# Design review: a helical minibinder for a Kouleothrix FCP1 homology protein

The target was an FCP1 homology domain-containing protein from Kouleothrix, and the sequence used may represent a single domain of it.

Target sequence: MTAGPPLVLDAHRPVLLLDIDGVINVFQCSLARETEVAPYLPAFKLLPGLNDWLAQLDQAYTLVWCSHWGALVNLDAAAAWGLGPRPLIEALPEEDGHPDWKALAARRTFADWAGPVAWVEDAFTPEAHAWAAERLRAGRRTWLVDVRETGLNEEVTQLLLEWAA

Starting binder, 67 residues: MSELDEIERLIEEGAPSTPEGSQRIHALMIEFLENNPDASPEQLARFKVLVIAFMAAKKAREAAYGQ

Modelled complex:
């Protein structure tokens, strides 16, 4: 049972893979405030300005969730951030639980996609780097945006908007 | 047996340690939210505890994979 819309790839829009923990749920910065977006979810640590950044990214990218939260994000959390449901990177059973599951699933999902992919994550694995290197050698624009120190913020958002242009 | 009862039972049985168990729990969590738009505050608090436990178990499984 999928809880996200089907992924529809548009040749004129880059794809943005977006994690939640360490990216939107920012524990790296003291300015992030604990926010209860739904009574059934733990509080997320959200930076002021998040909804504006996501709105701008949504205009420039096909947004795809790439998170352990899976379909749970597409209910009240995404709505609180001003988004409707988005497609999800989902693990196959053989990928689930593997430390590289996100990279394995992304490789499979975008195997035939030559368009640009940006991915915002706080803990990239060697498989993610290998995948990105393979795409780049094939001339396919790919950017792994490491936000371990900051999470998603205004500066990263502006760099992503410039990259999409 | 309600979705919350089954989610709790699966977590207690160690189901998050397998791909099949994790996927079943995740599906039940979505079913609970879809089937219970008027869930009581008590049900939502119980669900929240189960979500926290499930997410912790998923992270522990991944951390242990490289051991």
């Amino acid at each position: 049972m999928t809880a996200g819309p089907p992924l529809v790839l548009d040749a004129h829009r880059p794809v943005l893979l977006l994690d939640i923990d360490g990216v939107i749920n920012v524990f790296q910065c003291s300015l992030a405030r604990e926010t209860e977006v739904a009574p059934y979810l733990p509080a997320f640590k959200l930076l002021p300005g998040l909804n504006d950044w996501l709105a701008q990214l949504d205009q420039a990218y096909t947004l795809v969730w790439c998170s352990h939260w899976g379909a749970l994000v597409n209910l009240d959390a995404a709505a609180a951030w001003g988004l409707g449901p988005r497609p999800l990177i989902e693990a196959l059973p053989e990928e689930d639980g593997h430390p590289d599951w996100k990279a394995l699933a992304a490789r499979r999902t975008f195997a035939d996609w030559a368009g640009p992919v940006a991915w915002v994550e706080d803990a990239f694995t060697p498989e993610a780097h290998a995948w990105a290197a393979e795409r780049l050698r094939a001339g396919r624009r790919t950017w792994l945006v490491d936000v371990r120190e900051t999470g998603l913020n205004e500066e990263v958002t502006q760099l992503l908007l410039e990259w999409a242009a | 047996m309600s979705e919350l009862d089954e989610i709790e039972r699966l977590i207690e049985e160690g189901a998050p340690s397998t791909p099949e168990g994790s996927q079943r729990i995740h599906a039940l969590m979505i079913e609970f939210l879809e089937n219970n738009p008027d869930a009581s505050p008590e049900q939502l608090a119980r669900f929240k505890v189960l979500v926290i436990a499930f997410m912790a178990a998923k992270k522990a499984r991944e951390a242990a994979y490289g051991q």

The site centred on target His68, Trp69, Ala71 and Leu72. To one side lay a hydrophobic loop running from Pro39 to Pro42, and to the other a stretch from Pro93 to Trp101. The target's Asp21, Glu36 and Asp96 supplied negative charge. The binder met this surface with its second and third helices and the loop that followed them.

Each variant was made from the best design at the time, called the baseline, and compared with it. All structures and binding effects described here were computed, and none was checked by experiment.

## The binder's C-terminal end and the target's Asp96 loop

Glu34Lys/Glu62Asn changed one peripheral binder residue and one closely engaged one. Glu34 only grazed target Met1, whereas Glu62 hydrogen-bonded to target His68 and Trp101 and lay against Gly97. The variant was predicted to weaken binding. Lys34 stayed peripheral, and Asn62 kept only the bond to His68, suggesting that the shorter, neutral side chain could not also engage Trp101.

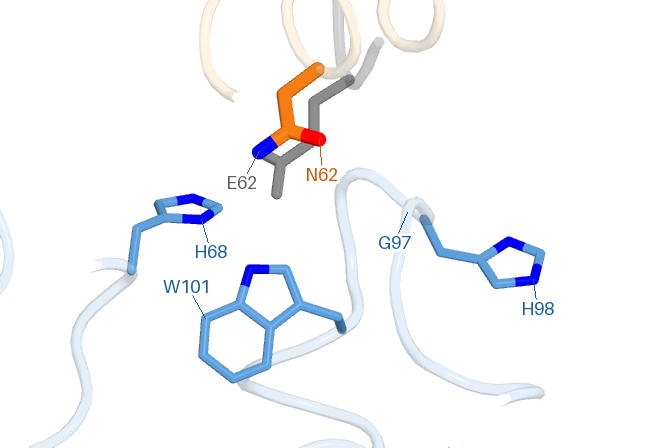
Glu62Asn beside target His68, Gly97 and Trp101, with the old side chain gray, the new one orange and target residues blue. The close-ups each come from a single predicted structure, whose polar contacts are dashed; the description keeps to bonds found in a majority of the models.

Ile52Lys/Arg61Lys/Tyr65Met replaced an isoleucine resting on target Pro42, an arginine salt-bridged to target Asp96, and a tyrosine covering target His98 and Pro99. It scored below the baseline. Lys52 still reached Pro42, but Lys61 met target Gly97 in place of Asp96, and Met65 retained only Pro99. Binder Lys58 also lost its hydrogen bond to the backbone of target His68. A new bond from binder Ser22 to Asp96 apparently did not offset these losses.

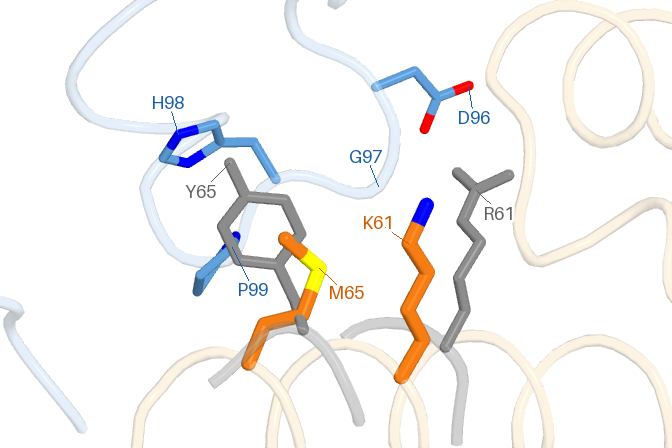
Tyr65Met and Arg61Lys with target Asp96, Gly97, His98 and Pro99.

Met29Tyr/Tyr65Lys altered the same tyrosine along with a methionine that touched target Leu72. By the model, this variant was less likely to bind. It could not be placed reliably on the target, so there were no contacts to explain the result.

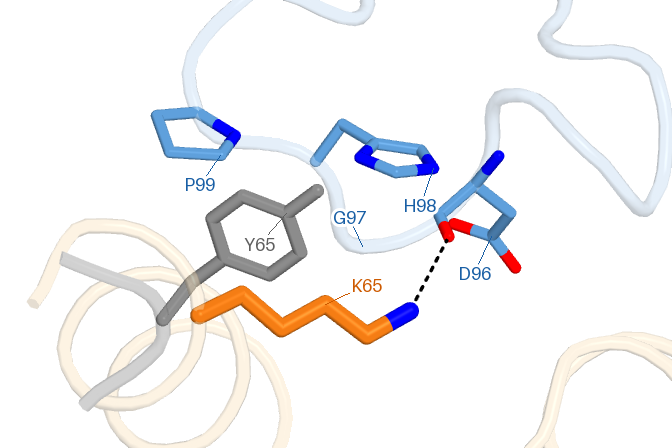
Tyr65Lys and the target loop from Asp96 to Pro99.

In Arg61Pro/Tyr65Phe, the residues exchanged were the binder's partners for target Asp96 and for His98 and Pro99. The pair was predicted to impair binding, and the binder's placement was again uncertain. Proline cannot form a salt bridge and may have distorted the third helix, although its effect was not separated from that of Phe65.

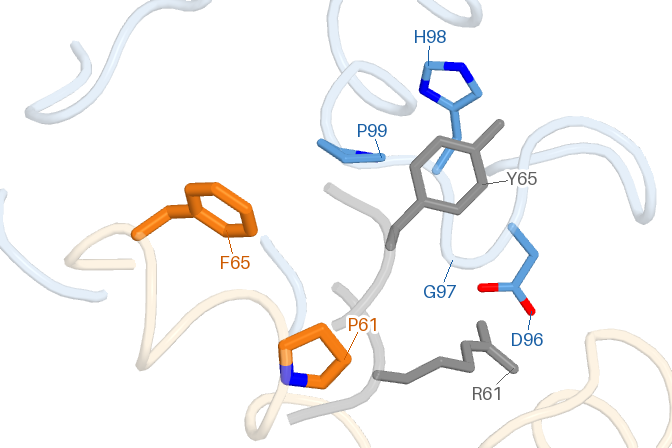
Tyr65Phe and Arg61Pro near target Asp96 to Pro99, with the variant laid onto the earlier design's pose.

## Around target His68 and Pro93

Pro19His/Lys58His/Lys59Ser involved a proline lying against target Pro93 and Asp96, a lysine bonded to the backbone of target His68, and a neighbouring lysine paired with target Asp21. The modelled interaction got weaker. His19 kept only Asp96, His58 hardly reached His68, and Ser59 had no lasting contact. The replacements at 58 and 59 were probably too short to engage the lysines' partners well.

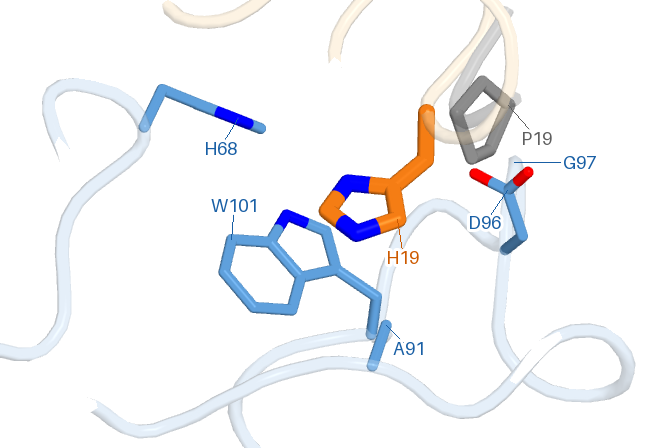
Pro19His with target Ala91, Asp96 and Gly97, the old binder laid onto the new pose.

Gln23Arg/Glu62Ile changed a glutamine touching target Pro93 and the glutamate that linked target His68 and Trp101. This combination scored below the baseline. Arg23 formed a salt bridge with target Asp96 while binder Arg61 lost its own, so the new pairing looked like an exchange with little gain. Ile62 touched His68 but had no polar group to make the glutamate's hydrogen bonds.

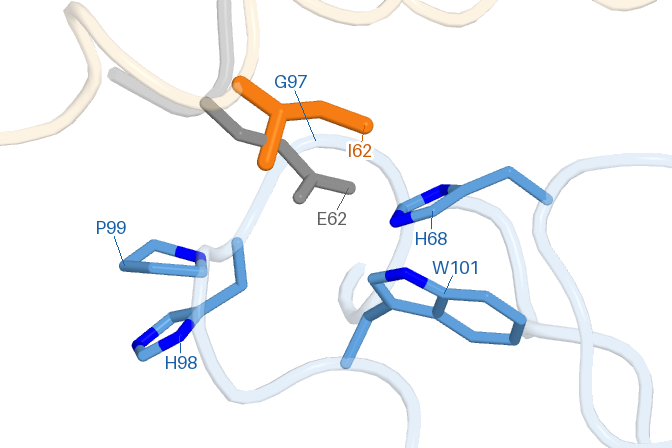
Glu62Ile among target His68, Gly97 and Trp101.

His26Glu/Asn35Glu/Glu62Val combined another replacement of that glutamate with substitutions in the second helix. His26 had lain against target Gly70 and Leu72 and bonded to the backbone of Ala71, while Asn35 had no stable partner. Binding was predicted to weaken. Glu26 merely brushed the target, binder Ile30 lost Ala71 and Leu72, and Val62 touched target His68 and Gly97 without hydrogen bonding. Losses on either helix could have been responsible.

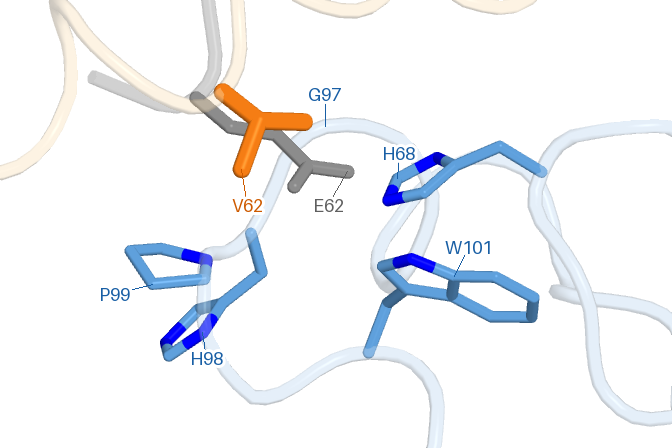
Glu62Val with target His68, Gly97, Pro99 and Trp101.

Gln23Asn/Ile52Met/Glu62Met spanned the site, altering the binder's contacts with target Pro93, with Pro42, and with His68 and Trp101, respectively. The model rated it less likely to bind. No dependable arrangement of the complex emerged, which left the cause open.

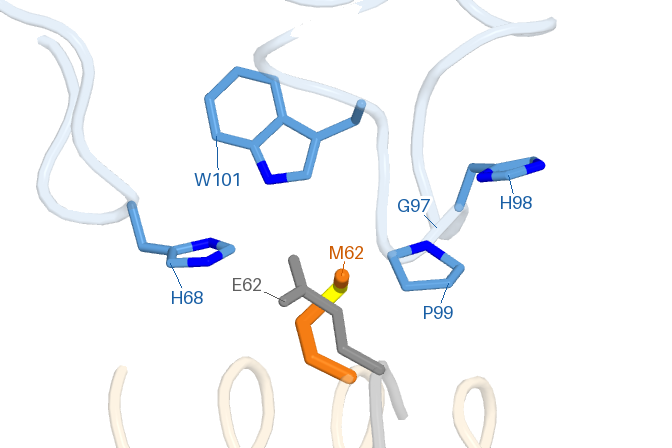
Glu62Met shown with target His68, Gly97 and Trp101.

## The third helix along target Asp21, Trp69 and Pro42

Met55Arg/Lys58Gln replaced the methionine lying across target His68 and Trp69 and the lysine bonded to the His68 backbone. The modelled interaction weakened. Arg55 kept the methionine's contacts and paired with target Asp21, but binder Lys59 lost that same salt bridge, and Gln58 made only glancing contact with His68. The variant seemed to have relocated a charge pair while giving up a backbone hydrogen bond.

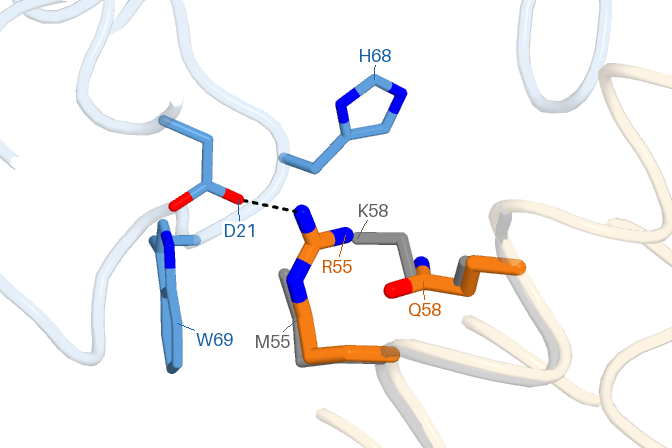
Met55Arg and Lys58Gln beside target Asp21, His68 and Trp69.

Asn35Glu/Lys59Tyr changed an asparagine with no persistent target contact and the lysine paired with target Asp21. It was predicted to strengthen binding greatly and became the baseline. Tyr59 hydrogen-bonded to both Asp21 and target His68 and also rested against the histidine. Its rigid ring and terminal hydroxyl plausibly suited a spot where an acid and an aromatic side chain sat together. Glu35 remained off the interface, making Tyr59 the likelier cause, though it was never tried alone.

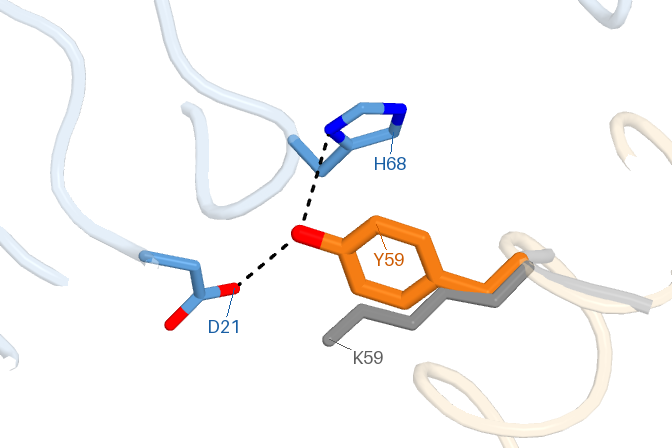
Lys59Tyr with target Asp21 and His68.

Ile52Leu/Met55Leu/Arg61Ser acted on this new baseline, in which Ile52 touched target Pro42, Met55 touched target His68 and Trp69, and Arg61 paired with target Asp96. The variant scored far below it. Both leucines kept their predecessors' partners, but Ser61 lost the salt bridge, which passed to binder Lys58. On the binder's second helix, His26 lost its bond to target Ala71, and Ile30 lost target Ala71 and Leu72. These distant changes suggested that the binder had shifted in the site.

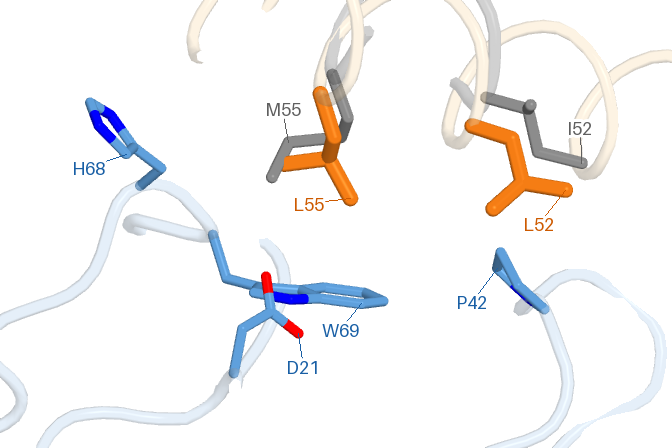
Met55Leu and Ile52Leu near target Pro42, His68 and Trp69.

Lys48Met/Arg61Tyr replaced the same arginine and a lysine that paired with target Glu36 while lying along Tyr40, Leu41 and Pro42. The modelled interaction became much weaker. Met48 preserved the nonpolar contacts without the salt bridge, Tyr61 found no stable partner, and binder Tyr59 lost its bond to target His68. Removing charge pairs at both ends of the interface was the likely cost.

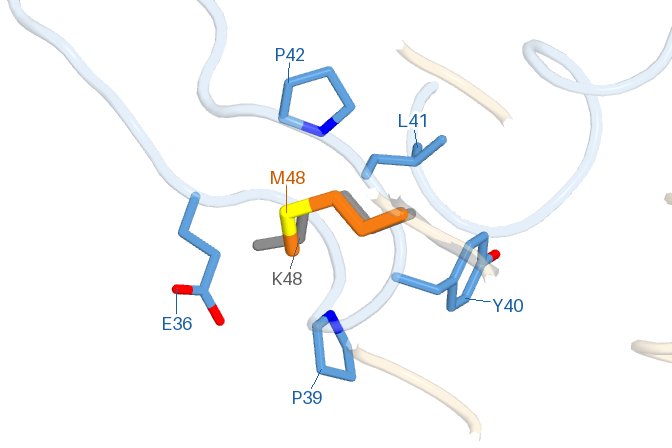
Lys48Met beside target Glu36 and the stretch from Pro39 to Pro42.

Phe54Trp/Met55Ile changed adjacent residues: a phenylalanine without consistent target contact and the methionine on target His68 and Trp69. The pair was predicted to improve binding, and both substitutions were carried forward. Trp54 reached target Leu72, and Ile55 kept the methionine's partners. Binder Gln23 gained hydrogen bonds to target Asp96 and the Ala91 backbone, although some nonpolar contacts lapsed elsewhere. A larger ring beside a less flexible side chain may have fitted the hydrophobic centre better, but their contributions were not separated.

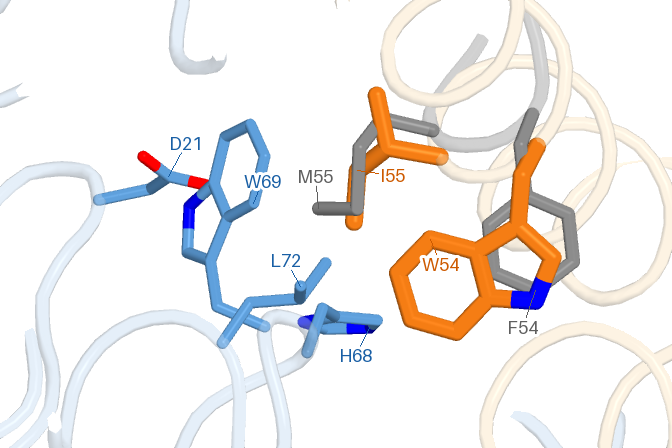
Met55Ile and Phe54Trp with target His68, Trp69 and Leu72.

## Around target Ala71, Ala91 and Trp101

Gln23Glu/His26Glu/Glu62Val altered the newly bonded glutamine, the histidine on target Gly70 and Ala71, and the glutamate linking target His68 and Trp101. It scored below the updated baseline. Glu26 kept the backbone bond to Ala71, but Glu23 disengaged, perhaps repelled by target Asp96. Val62 lay against target Gly97 and Pro99 without hydrogen bonds, and binder Tyr59 lost its bond to His68.

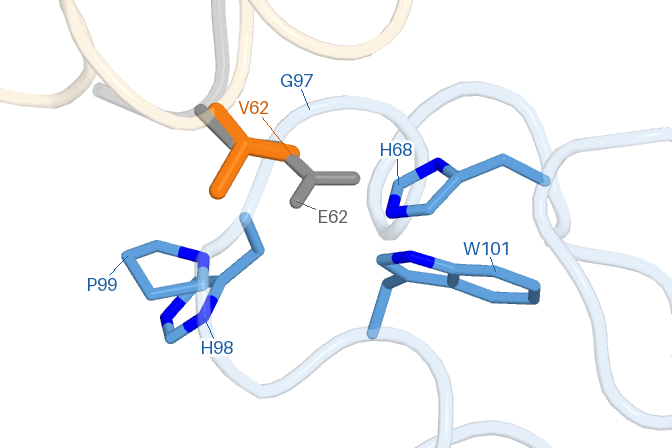
Glu62Val alongside target His68, Gly97, Pro99 and Trp101.

Gln23Glu/Glu62Val replaced the same glutamine and glutamate while leaving binder His26 in place. This too was predicted to impair binding. Glu23 again disengaged, and the hydrogen bonds from binder positions 59 and 62 to target His68 again disappeared. His26Glu was therefore not needed for the decline.

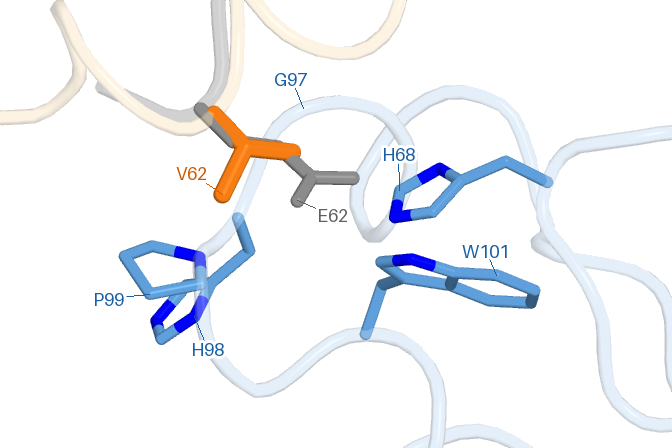
Glu62Val with target His68, Trp101 and the stretch from Gly97 to Pro99.

His26Glu/Phe47Leu/Leu50Tyr changed the histidine on target Gly70 and Ala71, a phenylalanine on target Tyr40, and a leucine with no regular target contact. The modelled interaction got stronger, and this variant became the baseline. Glu26 held the Ala71 backbone bond, Leu47 still met Tyr40, and Tyr50 stayed off the target. Binder Val51 gained target Trp69 and Leu72, and binder Leu44 regained Tyr40, while other contacts were lost, including that of binder Trp54 with Leu72. The new side chains' own contacts did not explain the gain, which may have come from the third helix settling differently.

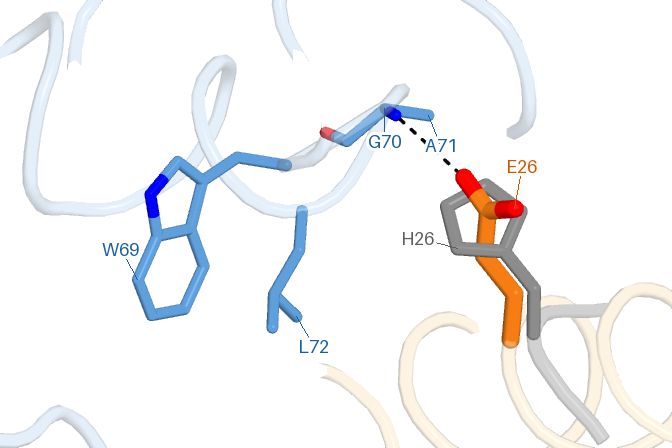
His26Glu beside target Trp69, Gly70, Ala71 and Leu72.

## The third helix from target Tyr40 to Gly97

Lys48Val/Lys58His/Glu62Tyr replaced the binder's partners for target Glu36, for the His68 backbone, and for the His68 and Trp101 side chains. By the model, it was far less likely to bind. Tyr62 made broad contact, including hydrogen bonds to target Asp96 and the Gly97 backbone, and His58 bonded to His68. However, the Glu36 salt bridge, the original Glu62 bonds and the bond from binder Tyr59 to His68 were gone. The added contacts apparently could not replace that polar network.

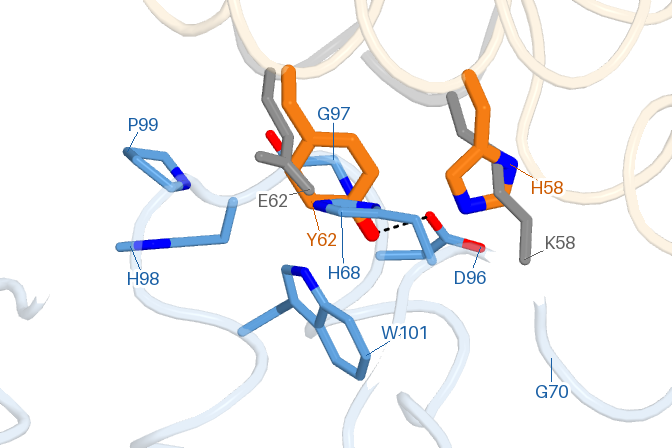
Glu62Tyr and Lys58His among target His68, Asp96, Gly97 and Trp101.

Leu44Phe/Ile52Leu exchanged hydrophobic residues that rested on target Pro39 and Tyr40 and on target Pro42, respectively. Predicted binding was essentially unchanged, and the baseline was retained. Both new side chains kept the same partners, and binder Trp54 regained target Leu72. This edge of the site seemed to tolerate modest changes in nonpolar shape.

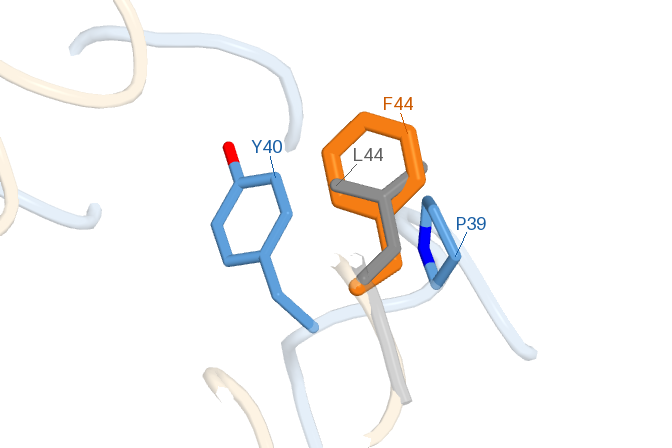
Leu44Phe with target Pro39 and Tyr40.

## The whole interface

The best design carried His26Glu/Asn35Glu/Phe47Leu/Leu50Tyr/Phe54Trp/Met55Ile/Lys59Tyr. It scored far above the starting binder, and its interface was modelled with confidence.

Final sequence: MSELDEIERLIEEGAPSTPEGSQRIEALMIEFLEENPDASPEQLARLKVYVIAWIAAKYAREAAYGQ

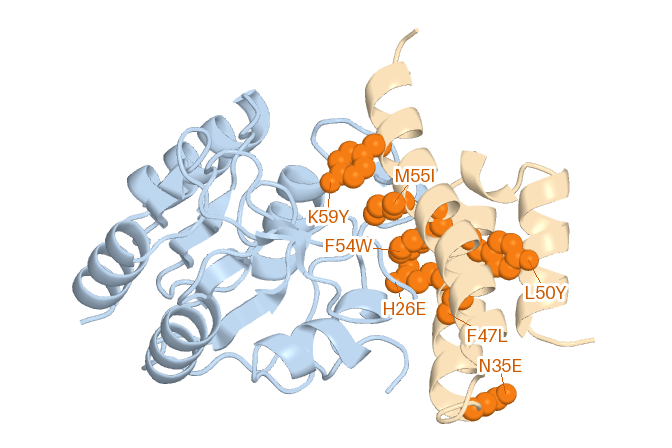
The final complex, with the target pale blue, the binder pale orange and side chains that differ from the start as orange spheres.

The predictions favored a binder that surrounded target His68 with well-placed polar groups. On the binder, that meant a tyrosine at 59 reaching both His68 and target Asp21, a glutamate at 62 linking His68 to target Trp101, and a long lysine at 58 reaching the His68 backbone. They also favored keeping binder Lys48 and Arg61 opposite target Glu36 and Asp96, and a hydrogen-bonding residue at 26, histidine or glutamate, for the backbone of target Ala71.

The rest of the preferred surface was largely nonpolar. Binder Val51, Trp54 and Ile55 gathered around target Trp69 in the final model, and binder Leu33, Leu44 and Leu47 around target Tyr40. Binder Ile30 met target Ala71, Ile52 met target Pro42, and Tyr65 covered target His98 and Pro99.

The changes to avoid, by these predictions, were replacing binder Glu62, Lys48, Lys58, Arg61 or Tyr65, putting an acid at 23, and adding arginines that merely took over an existing salt bridge. Every variant with such a change scored below its baseline, though each carried other substitutions too, so the preference at any single position remained an inference.